The binder, an antibody Fv, covers a stretch of beta sheet on a BrnT family toxin from the Terrabacteria group, along with nearby loops and the edge of a helix. This surface mixes aromatic and aliphatic side chains with acidic and basic ones.

Target: MRVDELIWDDWNEEHIAKHGVSPEEVEDACQTKPVRARLVRDDTYALLGVTNGGRHLAVFLARRGKNIYYVVTARDMDVRERKSFGRR

Starting design: VH: EVQLVESGAEVKKPGASVKVSCKASGYTGTNSFMHWVRQAPGQRLEWMGWIIPGDGRTKYSQKFQDRVTITRDTSASTAYMELSSLRSEDTAIYYCAREGVVRVSDWDDDGDELTWYWGQGTLVTVSS VL: QSALTQPASVSGSPGQSITISCTGTSSAVGKIKFVSWFQQHPGKAPKLMLYDDSQRASGVSSRFSGSKSGNTASLTISGLQAEDEADYYCSSLLNPLIEVFGGGTKLTVL

In silico complex, binder last:
Amino acid sequence: MRVDELIWDDWNEEHIAKHGVSPEEVEDACQTKPVRARLVRDDTYALLGVTNGGRHLAVFLARRGKNIYYVVTARDMDVRERKSFGRR
Amino acid sequence: EVQLVESGAEVKKPGASVKVSCKASGYTGTNSFMHWVRQAPGQRLEWMGWIIPGDGRTKYSQKFQDRVTITRDTSASTAYMELSSLRSEDTAIYYCAREGVVRVSDWDDDGDELTWYWGQGTLVTVSS
Amino acid sequence: QSALTQPASVSGSPGQSITISCTGTSSAVGKIKFVSWFQQHPGKAPKLMLYDDSQRASGVSSRFSGSKSGNTASLTISGLQAEDEADYYCSSLLNPLIEVFGGGTKLTVL
Repeated sequence: MRVDELIWDDWNEEHIAKHGVSPEEVEDACQTKPVRARLVRDDTYALLGVTNGGRHLAVFLARRGKNIYYVVTARDMDVRERKSFGRR
Repeated sequence: EVQLVESGAEVKKPGASVKVSCKASGYTGTNSFMHWVRQAPGQRLEWMGWIIPGDGRTKYSQKFQDRVTITRDTSASTAYMELSSLRSEDTAIYYCAREGVVRVSDWDDDGDELTWYWGQGTLVTVSS
Repeated sequence: QSALTQPASVSGSPGQSITISCTGTSSAVGKIKFVSWFQQHPGKAPKLMLYDDSQRASGVSSRFSGSKSGNTASLTISGLQAEDEADYYCSSLLNPLIEVFGGGTKLTVL
């Protein structure tokens, strides 16, 4: 999965701020390898990535166009996600 | 199979409001865009807005933003479009539509295919 | 009110190729992105044919192709068949969060 652009609005920036996550951290996690991504629930791309600062994020994306995604939410990885990310 | 089933046709007087429902089945996602699109008889398609059903966030066309409200009931897998201050030119078929992704390859991007699922349309007639 | 302009009608004979254009108006110059094309037969809901300028939707014949150059997108139907007779609408994301439809084009197969 390739991310060329993330779409931000006031709503999604405020939403991820409730998890203590900034847009800059999401941008970093999506562009910094390694990255793991898959389609979940038939409509959402779940991306697991690590910022240059070492923060492990789960990012949830809705497609707007080829390689262009609207950020639905983002949070720290849970225990299962960290385990899955580390094994691959 | 994904299905979108809309509520039945309605007849309204000018100045009233209408609320059309769209029930989804065969689809587990809540984070794709659910669109409302209308079409007056013999006329073009007009995009009215979208909702993300999981959290209720919306965007509206500038033309409709003062009169349209799109909502959802996630427990009923149903979205709603309410149009207020109806006029005769609001006589149209109102469609709900939902984007879907068909993944045909693993973690790479080039195997994905897009589709749209459409409701059957709801005729709203506004007459004086 | 349309930021996207389509010809009102086009026609062709069976077996020919036709092209339908979708052009951003002056207010939409440089904003037309991720053009989709929808086919609509009378009395039916629209059907997605193409998205992302040139990608065919699932199950759509390779007779349908799309392109975009500058502020103009094009739908080309080759090997024209009677069942292709329908209305065709382009749509675009002028703002990544806002959809707009063109005025539609009636295709007649003679």

All structures and binding effects here come from computation, not experiment. Numbering runs sequentially along each chain, not by an antibody scheme. Each round modifies the current lead, initially the starting design, and its mutations are kept only if predicted binding improves.

## Round 1: light-chain 34

Tryptophan goes in place of light-chain Phe34, which rests against target Gly65 and Ile68. Predicted binding is about the same. The larger ring also reaches target Lys66, but heavy-chain Lys59 loses its salt bridge to target Asp9, perhaps cancelling any gain.

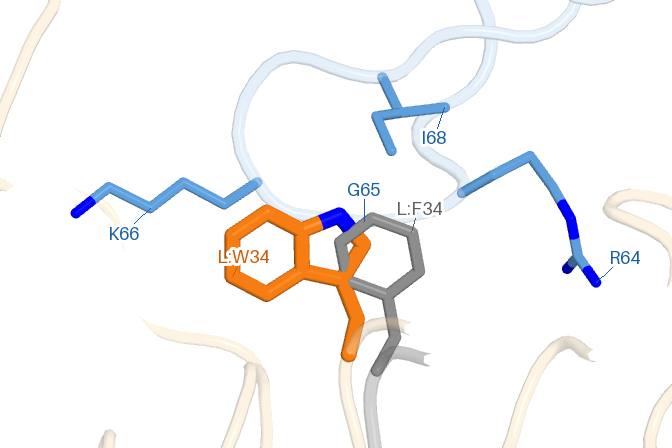
Tryptophan (orange) in place of light-chain Phe34 (gray), with target Gly65, Lys66 and Ile68 in blue. Dashes in these pictures mark polar contacts in a single prediction; some don't hold up in repeat predictions, and the text doesn't count them.

## Round 2: heavy-chain 109

The mutation is valine in place of heavy-chain Asp109, which only grazes target Met1 and Arg2. Predicted affinity holds level. Valine lies against target Met1, Arg38 and Tyr45, and the contacts do not explain why this brings no benefit.

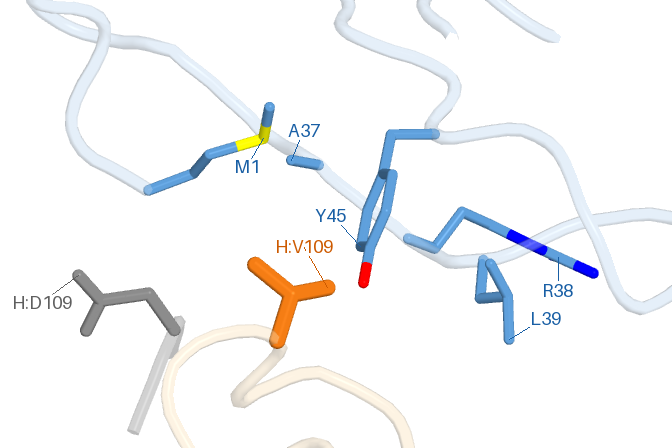
Valine in place of heavy-chain Asp109, poses overlaid, with target Met1, Arg38 and Tyr45.

## Round 3: heavy-chain 32

Heavy-chain Ser32 touches target Asp43 and makes a backbone hydrogen bond to it. With aspartate in its place, predicted binding is weaker. Two negative charges now sit close together and probably repel, and heavy-chain Gly29 and Lys59 also lose polar contacts.

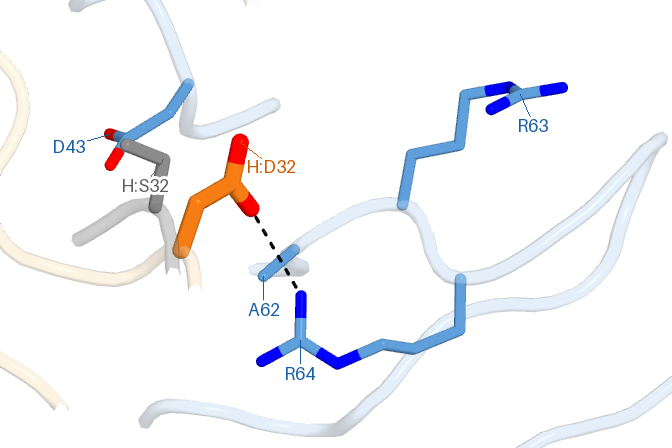
Aspartate in place of heavy-chain Ser32, with target Asp43 and Arg63.

## Round 4: heavy-chain 109

Asparagine is tried in place of heavy-chain Asp109, at the fringe of target Met1 and Arg2. Predicted affinity hardly moves. The amide just brushes target Tyr45. Since valine is also tolerated, the charge here seems dispensable.

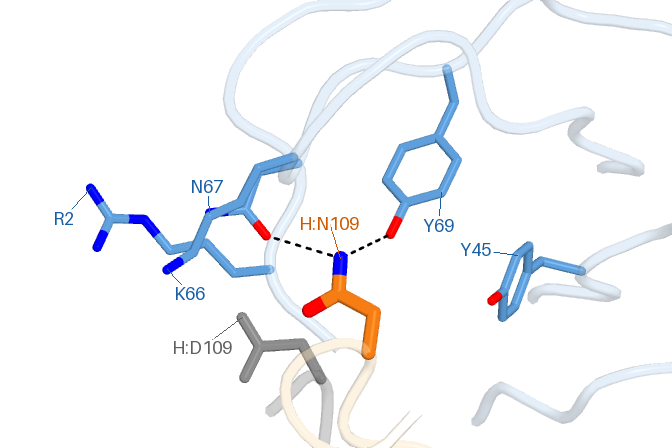
Asparagine in place of heavy-chain Asp109, with target Arg2 and Tyr45.

## Round 5: heavy-chain 57

Isoleucine goes in place of heavy-chain Arg57, which lies across target Trp11, Tyr70 and Val72, hydrogen bonding to Tyr70 and the Val72 backbone. Predicted affinity falls. Isoleucine still meets both aromatic rings, but its short side chain has no donor groups, so the missing hydrogen bonds are a likely cause.

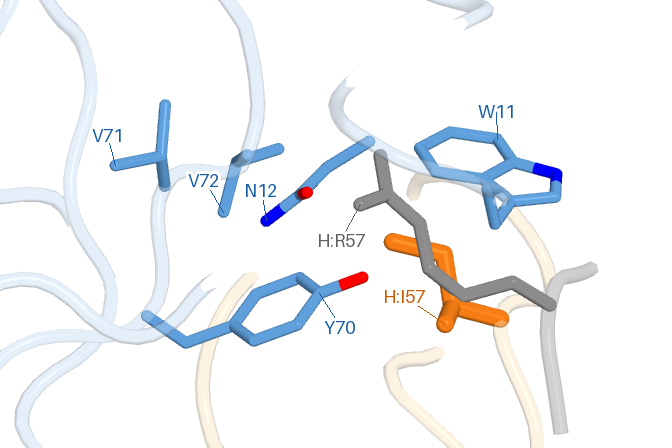
Isoleucine in place of heavy-chain Arg57, with target Trp11, Tyr70 and Val72.

## Round 6: heavy-chain 101

In CDR-H3, isoleucine goes in place of heavy-chain Val101, which leans on target Leu39. Predicted binding is stronger, and this becomes the current lead. Isoleucine keeps that contact and adds target Tyr45. Its extra carbon plausibly buries more hydrophobic surface, outweighing contacts lost at heavy-chain Tyr27 and Gly29.

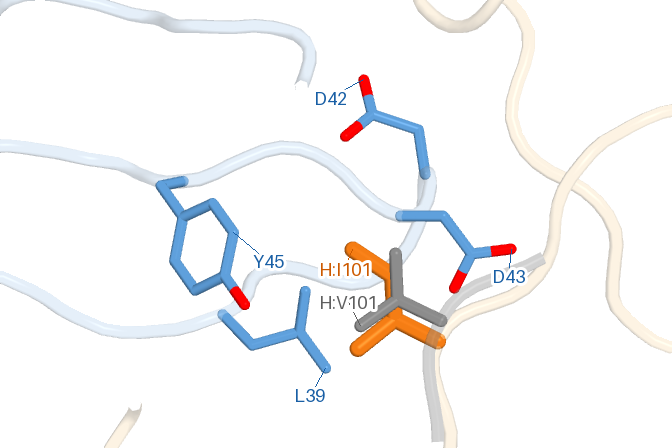
Isoleucine in place of heavy-chain Val101, with target Leu39 and Tyr45.

## Round 7: heavy-chain 112

Heavy-chain Asp112 sits against target Tyr45 and hydrogen bonds to it. Methionine in its place makes predicted binding much weaker. The new side chain contacts target Arg63 instead. Hydrogen bonds gained elsewhere do not compensate, suggesting that a polar partner for target Tyr45 matters.

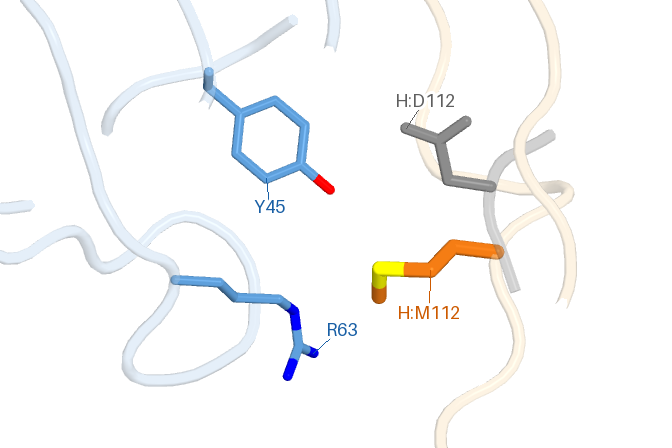
Methionine in place of heavy-chain Asp112, with target Tyr45 and Arg63.

## Round 8: heavy-chain 27 and 107

The heavy chain takes glutamate in place of Tyr27 and aspartate in place of Trp107. The tyrosine contacts target Arg41 and the Asp42 backbone, while the tryptophan covers target Arg36, Ala37 and Arg38. Predicted affinity rises, and both mutations join the current lead.

Glutamate only skims target Arg41, and aspartate has no lasting partner. The gain may be indirect, since heavy-chain Arg57 adds a hydrogen bond to the target Val71 backbone and heavy-chain Glu99 forms a salt bridge with target Arg64. This round alone cannot divide the credit.

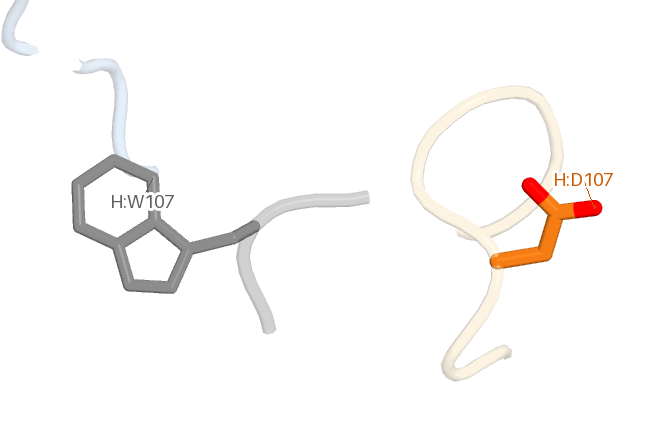
Aspartate in place of heavy-chain Trp107, poses overlaid, with no target residue near enough to show.

## Round 9: heavy-chain 54, light-chain 32

This round pairs alanine in place of heavy-chain Gly54 with tyrosine in place of light-chain Ile32. Neither original residue consistently touches the target. Predicted binding stays much as it was. Alanine finds no partner and tyrosine merely grazes target Ile68, so both appear peripheral.

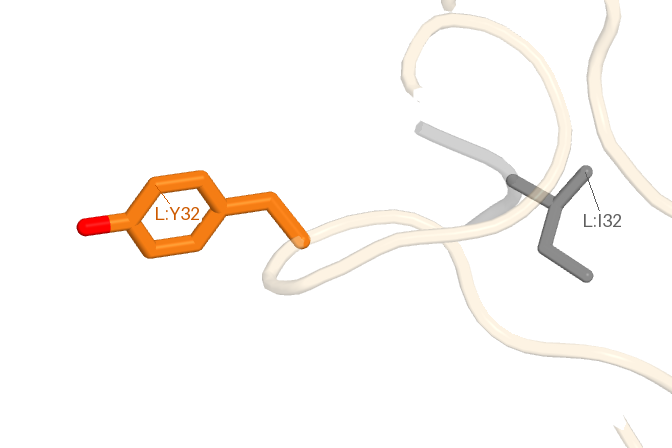
Tyrosine in place of light-chain Ile32, poses overlaid, with no target residue in drawing range.

## Round 10: heavy-chain 52

Glutamate goes in place of heavy-chain Ile52, which presses on target Tyr70. Predicted affinity falls sharply. The complex cannot be modelled reliably, so the new contacts are unknown, though burying a charge at a hydrophobic contact would plausibly be costly.

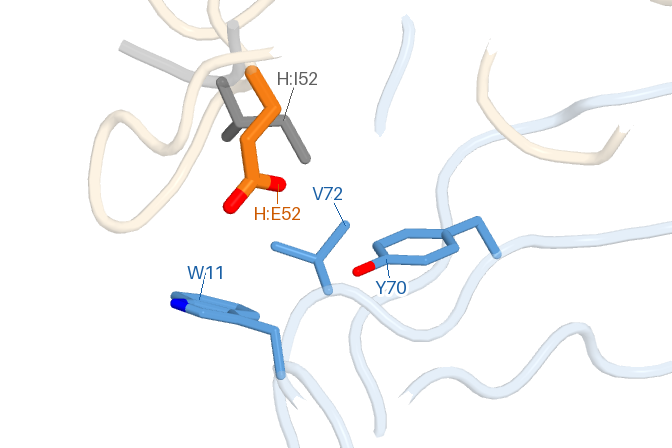
Glutamate in place of heavy-chain Ile52, with target Trp11, Tyr70 and Val72.

## Round 11: heavy-chain 27, light-chain 33

Tyrosine returns in place of heavy-chain Glu27, which skims target Arg41, and aspartate goes in place of light-chain Lys33, which has no stable contact. There is no real change in predicted affinity. Both positions remain marginal. Heavy-chain residues 30 to 32 gain backbone hydrogen bonds to target Asp43 while heavy-chain Asn31 releases target Asp42, apparently an even trade.

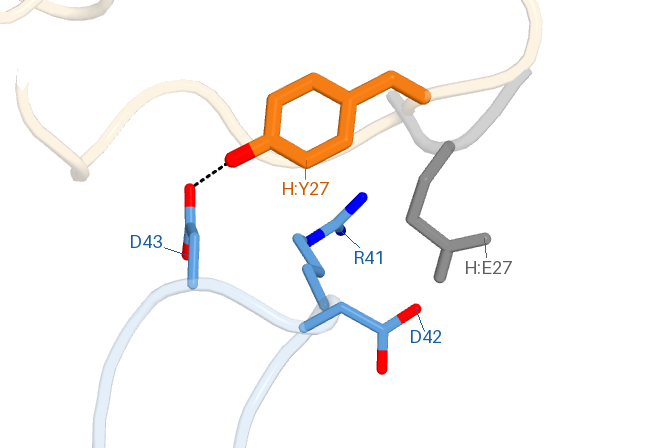
Tyrosine in place of heavy-chain Glu27, with target Arg41, Asp42 and Asp43.

## Round 12: heavy-chain 59, light-chain 34

Histidine goes in place of both heavy-chain Lys59, the salt-bridge partner of target Asp9, and light-chain Phe34, which now covers target Gly65, Lys66 and Ile68. Predicted binding is comparable. Heavy-chain His59 hydrogen bonds to target Asp9 and light-chain His34 still covers target Gly65 and Ile68, so each probably preserves enough of the old role.

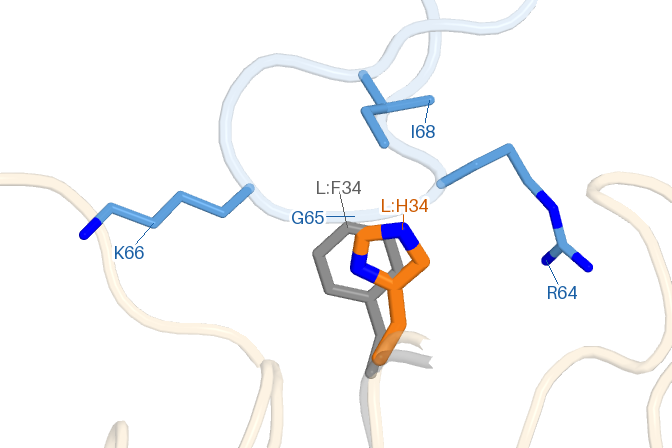
Histidine in place of light-chain Phe34, with target Gly65, Lys66 and Ile68.

## Round 13: heavy-chain 27

The sole mutation is tyrosine in place of heavy-chain Glu27, at the edge of target Arg41. Predicted affinity is essentially unchanged. Tyrosine makes no persistent contact, and the loop again trades target Asp42 for Asp43. Because glutamate is dispensable, the gain in round 8 probably comes from replacing heavy-chain Trp107.

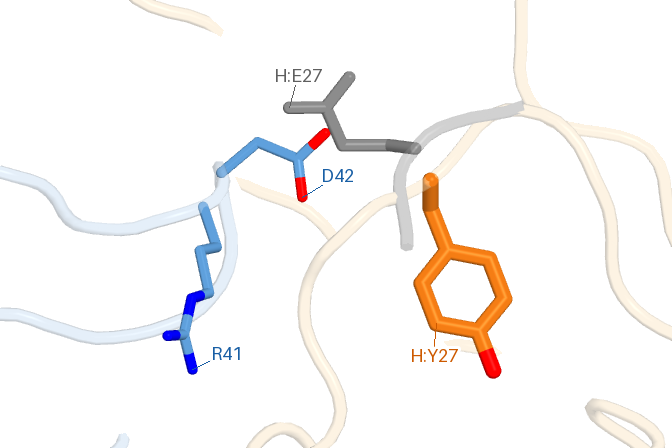
Tyrosine in place of heavy-chain Glu27, with target Arg41 and Asp42.

## Round 14: heavy-chain 27, light-chain 97

Tryptophan goes in place of heavy-chain Glu27, near target Arg41, and glutamate in place of light-chain Leu97, which nestles against target Ile7, Asp9 and Tyr70. Predicted binding is far weaker.

Tryptophan finds no partner. Glutamate gives up the leucine's packing and brings a negative charge near target Asp9, whose salt bridge to heavy-chain Lys59 disappears. That makes the light-chain mutation the likelier cause, although it is not tested alone.

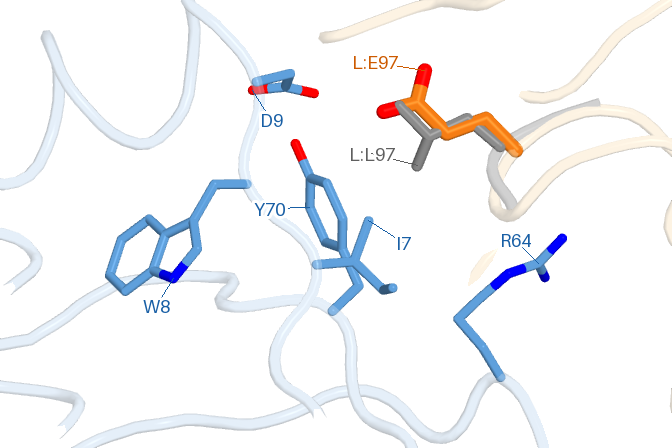
Glutamate in place of light-chain Leu97, with target Ile7, Asp9 and Tyr70.

## Round 15: light-chain 55 and 96

The light chain takes glutamate in place of Gln55, which has no regular target contact, and leucine in place of Pro96, which touches target Ile7 and makes a backbone hydrogen bond to target Arg64. Predicted affinity stays level. Glutamate remains unengaged, while leucine loses the hydrogen bond but keeps the hydrophobic contact, which may suffice.

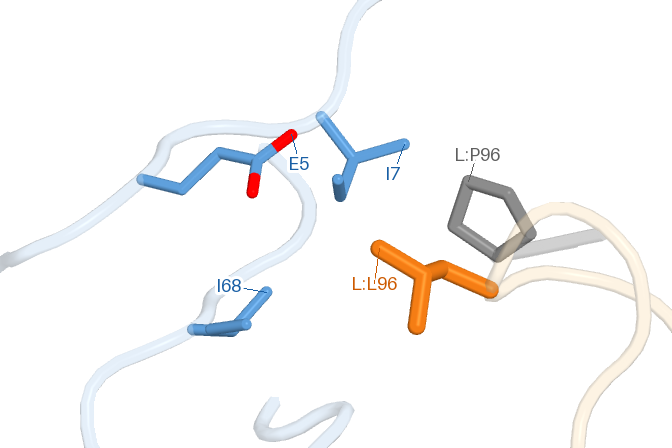
Leucine in place of light-chain Pro96, with target Glu5, Ile7 and Ile68.

## Round 16: light-chain 34 and 93

Valine goes in place of both light-chain Phe34, over target Gly65, Lys66 and Ile68, and light-chain Leu93, against target Arg64. The result is weaker predicted binding. Light-chain Val93 keeps its partner, but Val34 reaches only target Gly65, and heavy-chain Asn31 also loses contacts. Reduced coverage is a plausible reason, though neither mutation is isolated.

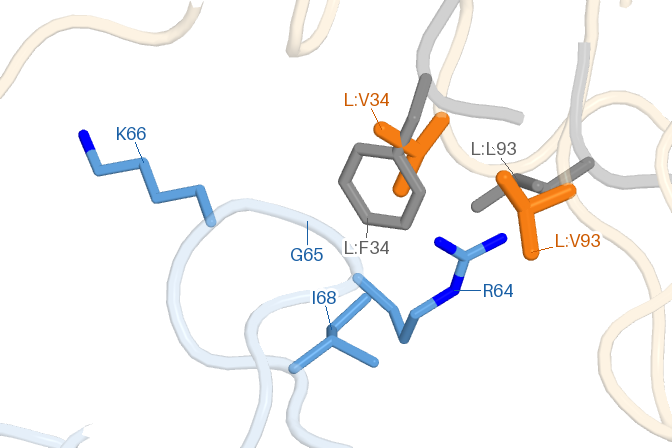
Valine in place of light-chain Phe34 and Leu93, with target Arg64, Gly65, Lys66 and Ile68.

## Round 17: heavy-chain 55, light-chain 52

Phenylalanine goes in place of heavy-chain Asp55, which touches target Trp11, and tyrosine in place of light-chain Asp52, which forms a salt bridge with target Arg63 and touches Lys66. Predicted affinity falls.

Both rings add contacts, including target His15 for phenylalanine and target Gly65 for tyrosine. However, the salt bridge is gone, as is the hydrogen bond from heavy-chain Arg57 to target Tyr70. Together, those losses may outweigh the extra packing.

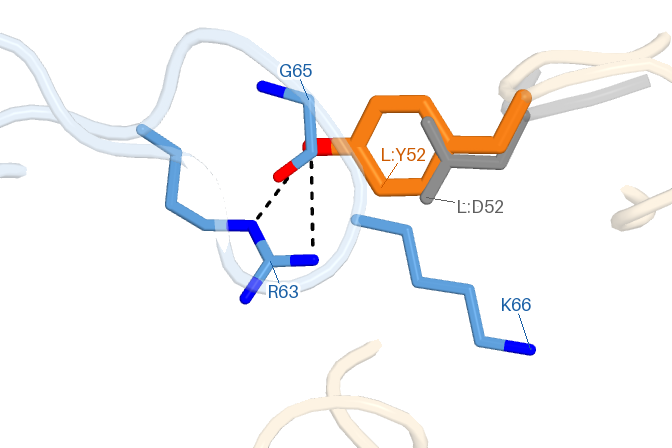
Tyrosine in place of light-chain Asp52, with target Arg63, Gly65 and Lys66.

## Round 18: heavy-chain 98, light-chain 99

Tyrosine goes in place of heavy-chain Arg98 and asparagine in place of light-chain Glu99. The originals form salt bridges with target Asp43 and Arg64, respectively. Predicted binding comes out weaker. Each replacement hydrogen bonds to the same partner, suggesting that charge pairing matters at one or both sites.

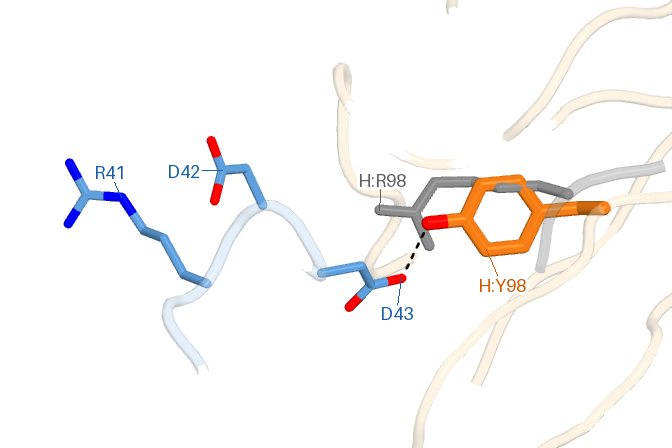
Tyrosine in place of heavy-chain Arg98, with target Arg41, Asp42 and Asp43.

## The resulting design

The best design is the lead from round 8, carrying heavy-chain Glu27, Ile101 and Asp107. Its predicted binding is far stronger than the starting design's, and its interface is modelled with confidence.

Sequence: VH: EVQLVESGAEVKKPGASVKVSCKASGETGTNSFMHWVRQAPGQRLEWMGWIIPGDGRTKYSQKFQDRVTITRDTSASTAYMELSSLRSEDTAIYYCAREGIVRVSDDDDDGDELTWYWGQGTLVTVSS VL: QSALTQPASVSGSPGQSITISCTGTSSAVGKIKFVSWFQQHPGKAPKLMLYDDSQRASGVSSRFSGSKSGNTASLTISGLQAEDEADYYCSSLLNPLIEVFGGGTKLTVL

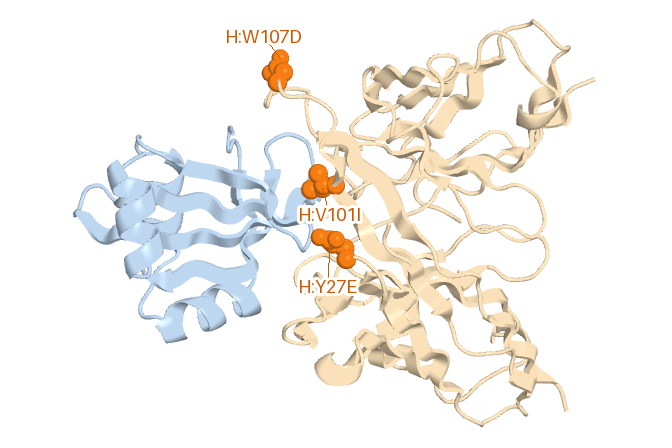
The whole complex, with the target pale blue, the binder pale orange and the mutated side chains as orange spheres.

## What this target wants

The predictions favor hydrophobic side chains on the target's nonpolar patches: heavy-chain Ile101 on target Leu39 and Tyr45, and heavy-chain Ile52 and light-chain Leu97 around target Tyr70. A ring at light-chain 34 appears to suit target Gly65 and Ile68.

They also favor specific polar partners, notably heavy-chain Asp112 for target Tyr45 and heavy-chain Arg57 for target Tyr70 and the adjacent backbone. Paired mutations suggest keeping light-chain Asp52 and Glu99 opposite target Arg63 and Arg64, and heavy-chain Arg98 opposite target Asp43.

Heavy-chain 27 and 109 tolerate some variety, and heavy-chain 107 seems to do better with aspartate than tryptophan. The predictions argue against placing acids beside target Asp9 or Asp43, putting glutamate into the hydrophobic contact with target Tyr70, or trading established polar bonds for bulk.